Student: Which surface of the target does this minibinder cover?

Tutor: A patch of strand, loop and helix, mixing hydrophobic and charged side chains, on 2-amino-4-hydroxy-6-hydroxymethyldihydropteridine pyrophosphokinase from Bacteroidales. All structures and outcomes here are computed, not measured.

Student: The target sequence is MAEVYVGLGTNLGDKEQNLRDAVQKIEEQIGKVVSLSAFYVTAPWGFASENSFLNAAACVDTDLSPLEVLRETQLIERELGRTKKSVDGVYSDRLIDIDLLLYDDLVLSVTSPSGAALNLPHPLMTERDFVMRPLAEIAPDVVHPVLGRTIKELISSSCRQ

The starting binder is SEEELRRRLIKQIETLYNLIIQLMEEAGYDASAMKKEKEETLDLVRRTKASPAILRAIIAKLRKLAQSDITPYAEKMARENQ

This is the structural model for those sequences.
């Protein structure tokens, strides 16, 4: 069993239901969701709008390999978000984004023969409050395996107040 | 504890071996020699209670291999097992 952390985000449709549907798909296709953060509103430019994101983080116990987890997250994104051909420049490629953040303490950057890019830890996670805040709720004491600091410490040092 | 650290490092070795095997098989190479190496390495590090320093060295080698272009390595292993 591996301990995996994923970030979830949605900005279209019934946002809460989209996150709940994603969690259900993760449980069916990847593994047991052992913790789930609250749902956080992330508003571009500081105000809520139809373009606001709803974000969460989840801890998943899985028997899948890192590459299999990545592929299942991509499959779930397609299943929930169905790629649609745009008619008027508006389309819903993806109702949900699922980002692989951590897979145990593995540090790795590979591209599979099929072209899938696996990067662990997620290279942008520490720059994204919409990832780090939900993650700190469920995993404050998890150590970022490259930076050597806990998620809690990383949030504190990025906040200079 | 050191026992918990050893357990985590051995688990990482196993994960990296499985990933390398998966990458080899997806590229169309026979991974039998790598599967045997995985079993032998895991048995050895468990039997000898290998130190964290030794385990980290193995992890670094496997990570480098997984991140490299696996084609030349897979071809070399195929020749050496003929």
């Amino acid at each position: 069993m591996a301990e995996v952390y994923v970030g979830l985000g949605t900005n279209l449709g019934d946002k809460e239901q989209n996150l709940r549907d994603a969690v259900q798909k993760i449980e069916e296709q990847i593994g047991k969701v052992v913790s789930l953060s609250a749902f956080y509103v992330t508003a571009p430019w500081g105000f809520a709008s139809e373009n606001s994101f709803l974000n969460a983080a989840a801890c998943v116990d899985t028997d899948l390999s890192p590459l299999e987890v990545l592929r299942e997250t991509q499959l779930i994104e397609r299943e929930l978000g169905r790629t649609k051909k745009s008619v008027d420049g508006v389309y819903s490629d993806r109702l949900i984004d699922i980002d692989l953040l951590l897979y145990d303490d593995l540090v790795l950057s590979v591209t599979s023969p099929s072209g899938a890019a696996l990067n662990l830890p997620h290279p942008l996670m520490t720059e994204r409050d919409f990832v780090m805040r939900p993650l700190a709720e469920i995993a404050p004491d998890v150590v970022h395996p490259v930076l050597g600091r806990t998620i809690k410490e990383l949030i504190s040092s990025s906040c200079r107040q | 504890s050191e026992e918990e650290l050893r357990r985590r490092l051995i688990k990482q070795i196993e994960t990296l071996y499985n990933l390398i095997i998966q990458l080899m098989e997806e590229a169309g190479y026979d991974a039998s020699a790598m599967k045997k190496e995985k079993e032998e390495t895991l048995d050895l590090v468990r039997r000898t209670k290998a130190s964290p320093a030794i385990l980290r060295a193995i992890i670094a080698k496997l990570r480098k291999l997984a991140q490299s272009d696996i084609t030349p390595y897979a071809e070399k292993m195929a020749r050496e097992n003929q």

Binder residues D69 and I70, in helix 3, make no steady target contact. Would D69->E/I70->F be an upgrade for binding?

Tutor: Yes, a predicted upgrade, and both edits carry forward. F70 packs against target V110 and P113, and its backbone hydrogen-bonds to that of T111. E69 finds no partner, so the ring plausibly explains the gain, though this variant doesn't separate the edits.

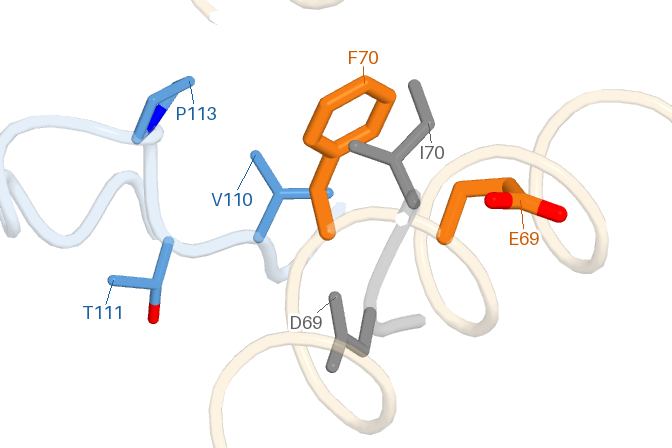
D69->E/I70->F near target V110, T111 and P113, with the old binder overlaid on the new pose, old side chains gray, new ones orange and target residues blue. The close-ups each come from a single predicted structure, whose polar contacts are dashed; the description keeps to bonds found in a majority of the models.

Student: P72, in binder helix 3, also lacks steady contact. Which way does P72->A shift affinity?

Tutor: Upward; affinity likely rises, making this the incumbent. A72 has no steady contact either, but binder Q67 gains contacts with target V110 and the T111 backbone. Removing proline may let the helix settle better.

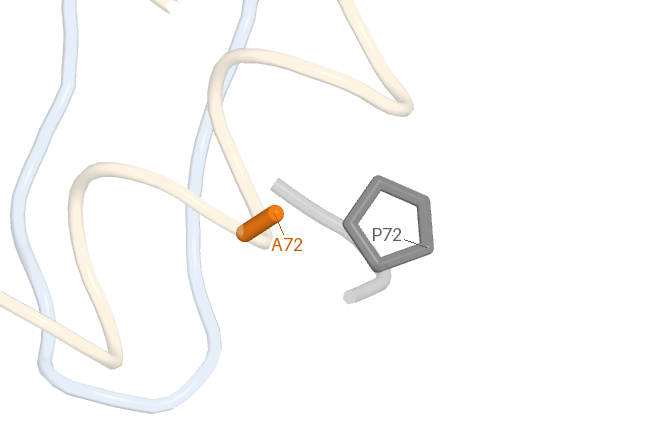
P72->A, with the old binder overlaid on the new pose.

Student: In the incumbent's helix 3, E75 rests against target P113 and hydrogen-bonds to the S114 backbone. What's E75->W likely to do to binding?

Tutor: Likely diminish it greatly. W75 holds neither contact. Presumably this target loop suits a hydrogen-bond acceptor better than a bulky ring.

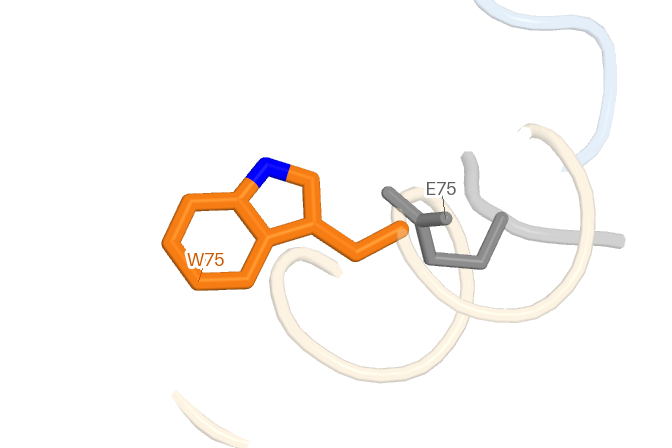
E75->W, with the old binder overlaid on the new pose.

Student: Binder A66, in helix 3, just grazes target L108 and V110. What's the verdict on A66->N?

Tutor: Unfavourable, with much weaker predicted binding. The variant can't be placed reliably, so its contacts are unknown. A larger, polar group may fit poorly beside those hydrophobic residues.

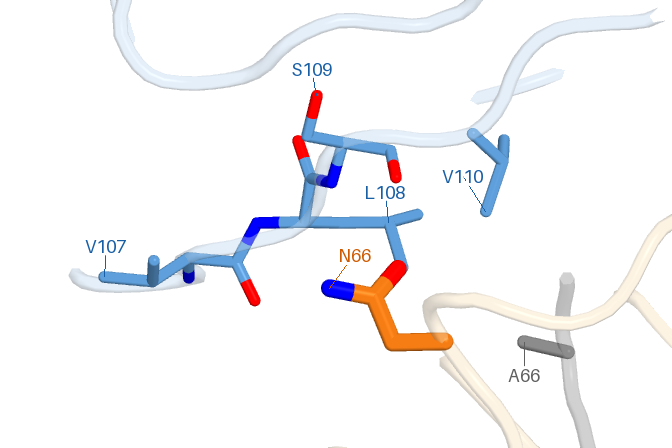
A66->N overlaid on the earlier design's pose, beside target V107, L108, S109 and V110.

Student: Binder L16, in helix 1, touches target L106, while Y73, in helix 3, lies against target L67 and hydrogen-bonds to R71. Suppose someone swaps in L16->I/Y73->S. Is that an upgrade?

Tutor: No, a large predicted downgrade. I16 still meets target L106, but S73 loses both partners. The missing ring is the natural suspect, although either edit could contribute.

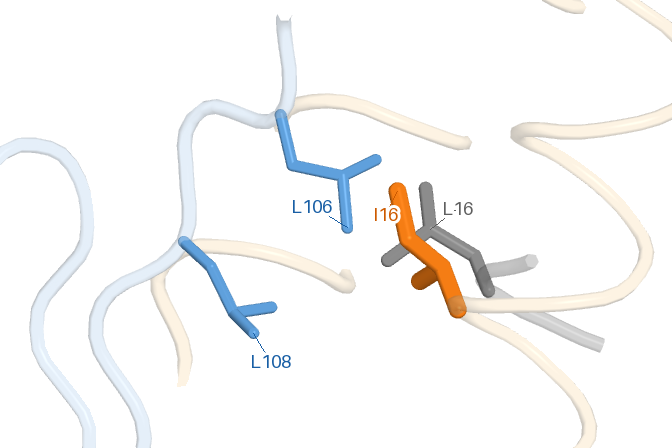
L16->I beside target L106 and L108.

Student: R63, in binder helix 3, contacts target V107 and hydrogen-bonds to its backbone. In which direction does R63->I move affinity?

Tutor: Downward; affinity likely drops sharply. I63 touches target L108 instead. Its side chain cannot hydrogen-bond, and the new hydrophobic contact apparently doesn't compensate.

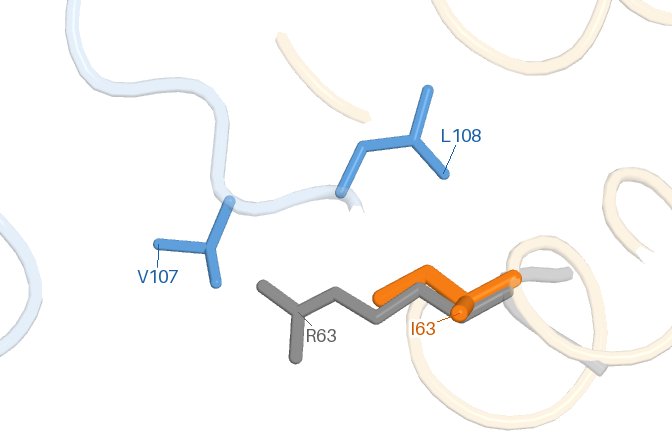
R63->I beside target V107 and L108.

Student: Binder L19, in helix 1, brushes target L67, L108 and L118. Binder Q67, in helix 3, meets target V110 and bonds to the T111 backbone. What's L19->Y/Q67->H likely to do?

Tutor: Likely diminish binding severely. No trustworthy pose emerges, so contacts can't explain it. Tyrosine might crowd those leucines, but this pair alone can't assign blame.

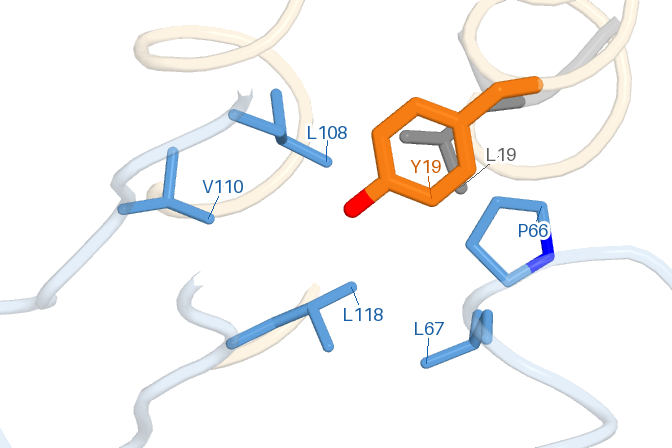
L19->Y among target P66, L67, L108, V110 and L118.

Student: The incumbent's F70 nestles against target V110, T111, A116, A117 and L118. What's the verdict on reverting it with F70->I?

Tutor: Unfavourable, with far weaker modelled binding. I70 keeps no steady contact. This isolates phenylalanine's contribution: its ring probably reaches a hydrophobic patch that the shorter, branched isoleucine cannot.

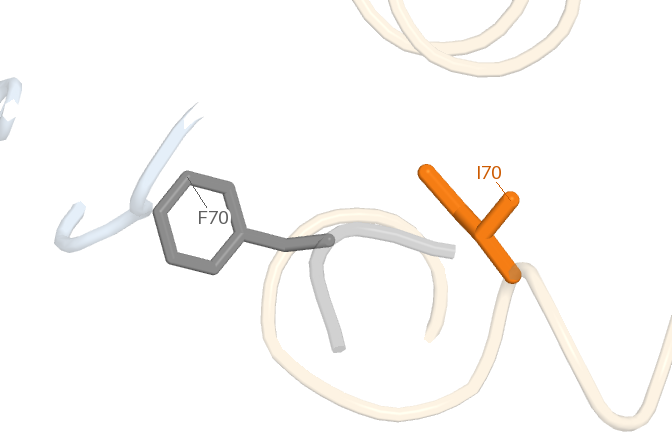
F70->I, with the old binder overlaid on the new pose.

Student: Back to binder E75, which holds target P113 and S114. Would E75->S be an upgrade?

Tutor: No, a steep downgrade is expected. S75 loses hold of the loop. Since small serine and large tryptophan both fail, glutamate's combination of reach and hydrogen bonding seems to matter.

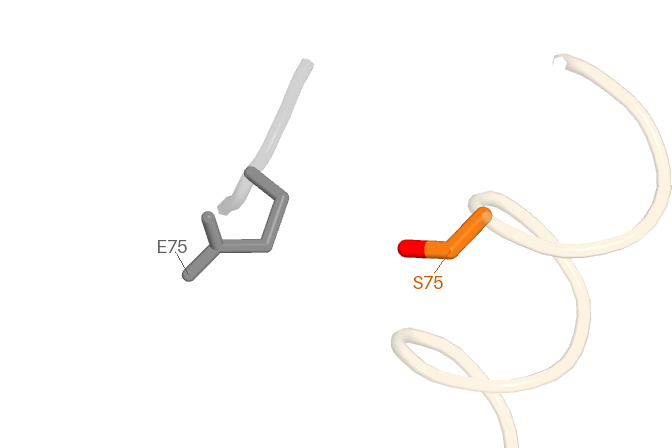
E75->S, with the old binder overlaid on the new pose.

Student: Binder Q67 contacts target V110 and the T111 backbone. Which way does Q67->H alone shift affinity?

Tutor: Neither direction; affinity is likely about the same, and the incumbent stays. H67 keeps the V110 contact without the hydrogen bond, while binder E75 gains a bond to target S112. That tolerance points to L19->Y as the trouble in the earlier pair.

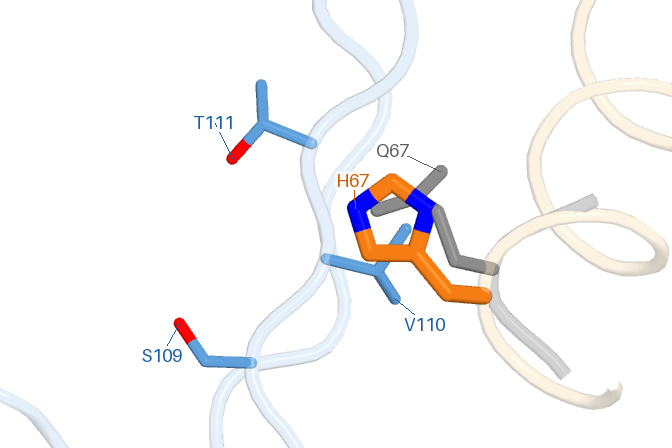
Q67->H beside target S109, V110 and T111.

Student: K11, in binder helix 1, forms a salt bridge with target D104 and hydrogen-bonds to the M1 backbone. What's K11->N likely to do to binding?

Tutor: Likely weaken it greatly. N11 only skims target D104 and D105, and binder E75 loses its loop contacts too. Asparagine probably lacks the charge and length to anchor this end.

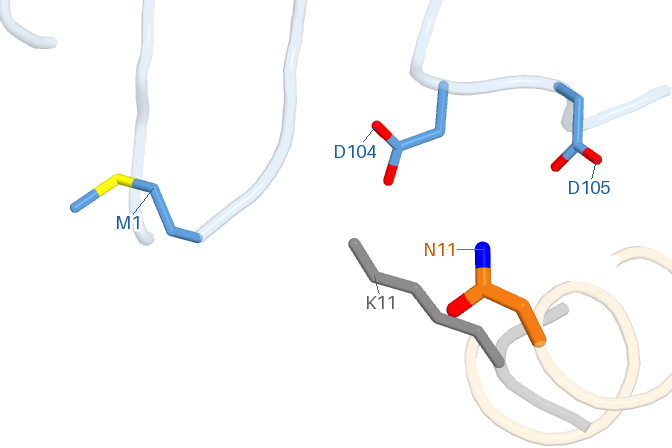
K11->N near target M1, D104 and D105.

Student: And the verdict on F70->P, replacing the ring that lies on target V110, T111 and A116 through L118?

Tutor: Unfavourable, with much poorer computed binding. P70 has no lasting contact, and binder Y73 leaves target L67. Isoleucine does the same, so losing the ring may be explanation enough, though proline could also strain the helix.

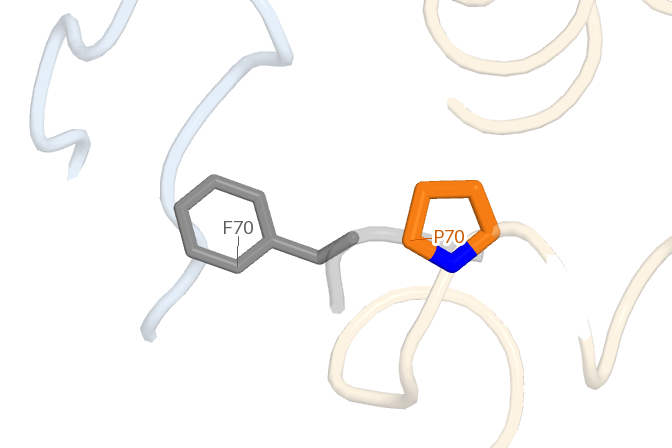
F70->P, with the old binder overlaid on the new pose.

Student: Binder Q12, in helix 1, touches target D105 and L106, bonding to the D105 backbone. Binder Y73 meets target L67 and R71. Would Q12->K/Y73->D be an upgrade?

Tutor: No, a major predicted downgrade. K12 forms a salt bridge with target D105 and still touches L106, but D73 makes no steady contact. A short polar residue at 73 is again suspect, though the effect of K12 isn't isolated.

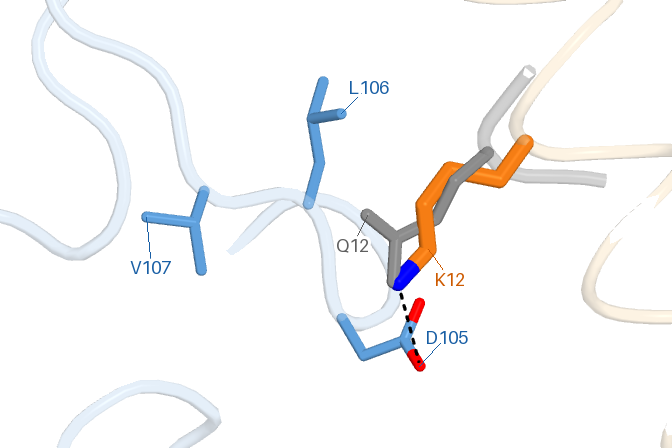
Q12->K beside target D105, L106 and V107.

Student: Predict the direction for Y73->M, which replaces the tyrosine touching target L67 and bonded to R71.

Tutor: Neither; affinity is likely little changed, so the incumbent stands. M73 only lightly touches those two residues. The hydrogen bond therefore looks dispensable, and a sizeable nonpolar side chain may suffice.

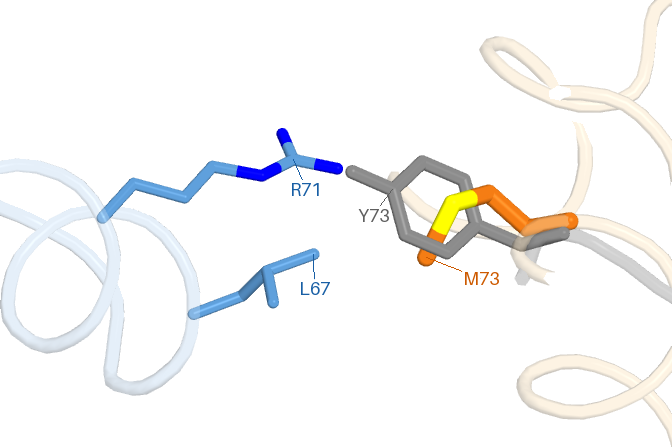
Y73->M beside target L67 and R71.

Student: Starting from that same tyrosine against target L67 and R71, what's Y73->W likely to do to binding?

Tutor: Likely enhance it, and the edit is kept. W73 lies against target L67 without bonding to R71. Binder T15 gains contact with target L106, and binder Q67 with target L108. A broader ring plausibly covers the leucine better, which fits methionine being tolerated and the serine and aspartate variants faring badly.

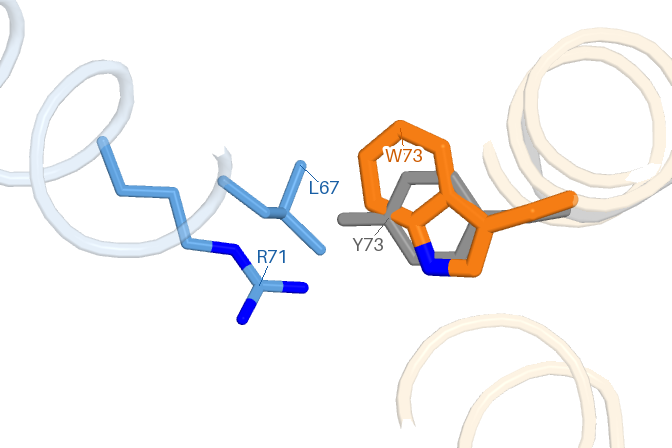
Y73->W beside target L67 and R71.

Student: Which design comes out best overall?

Tutor: The one carrying D69->E/I70->F/P72->A/Y73->W. It is predicted to bind far better than the start, with a confidently modelled interface. Its sequence is SEEELRRRLIKQIETLYNLIIQLMEEAGYDASAMKKEKEETLDLVRRTKASPAILRAIIAKLRKLAQSEFTAWAEKMARENQ

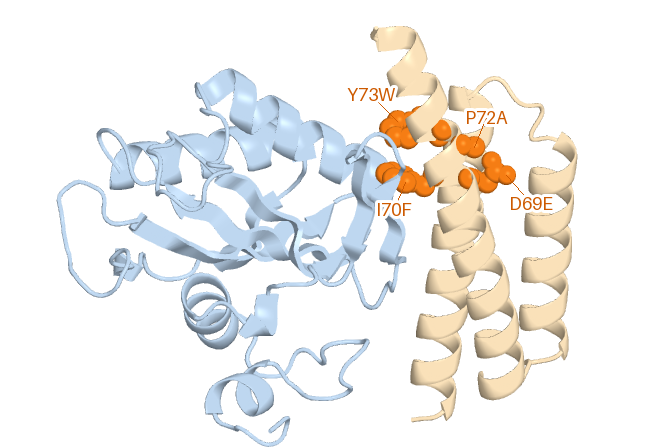
The whole final complex, with the target pale blue, the binder pale orange and side chains that differ from the start as orange spheres.

Student: So what does this target want from a binder?

Tutor: The predictions favor hydrophobic packing flanked by long polar side chains. Binder helix 3 does best with phenylalanine at 70, against target V110 and A116 through L118, and a large nonpolar residue at 73, preferably tryptophan, against target L67. The polar anchors are binder K11 to target D104, binder R63 to the target V107 backbone, and binder E75 to the target loop around S114. Binder Q22 and E26 also engage target S65 and R71, though no variant tests them.

On the binder, alanine is favored over proline at 72, and 67 tolerates histidine. The predictions argue against shortening the anchors, removing the ring at 70, or placing tryptophan at 75 or asparagine at 66. Less directly, they also disfavor tyrosine at 19 and small polar residues at 73.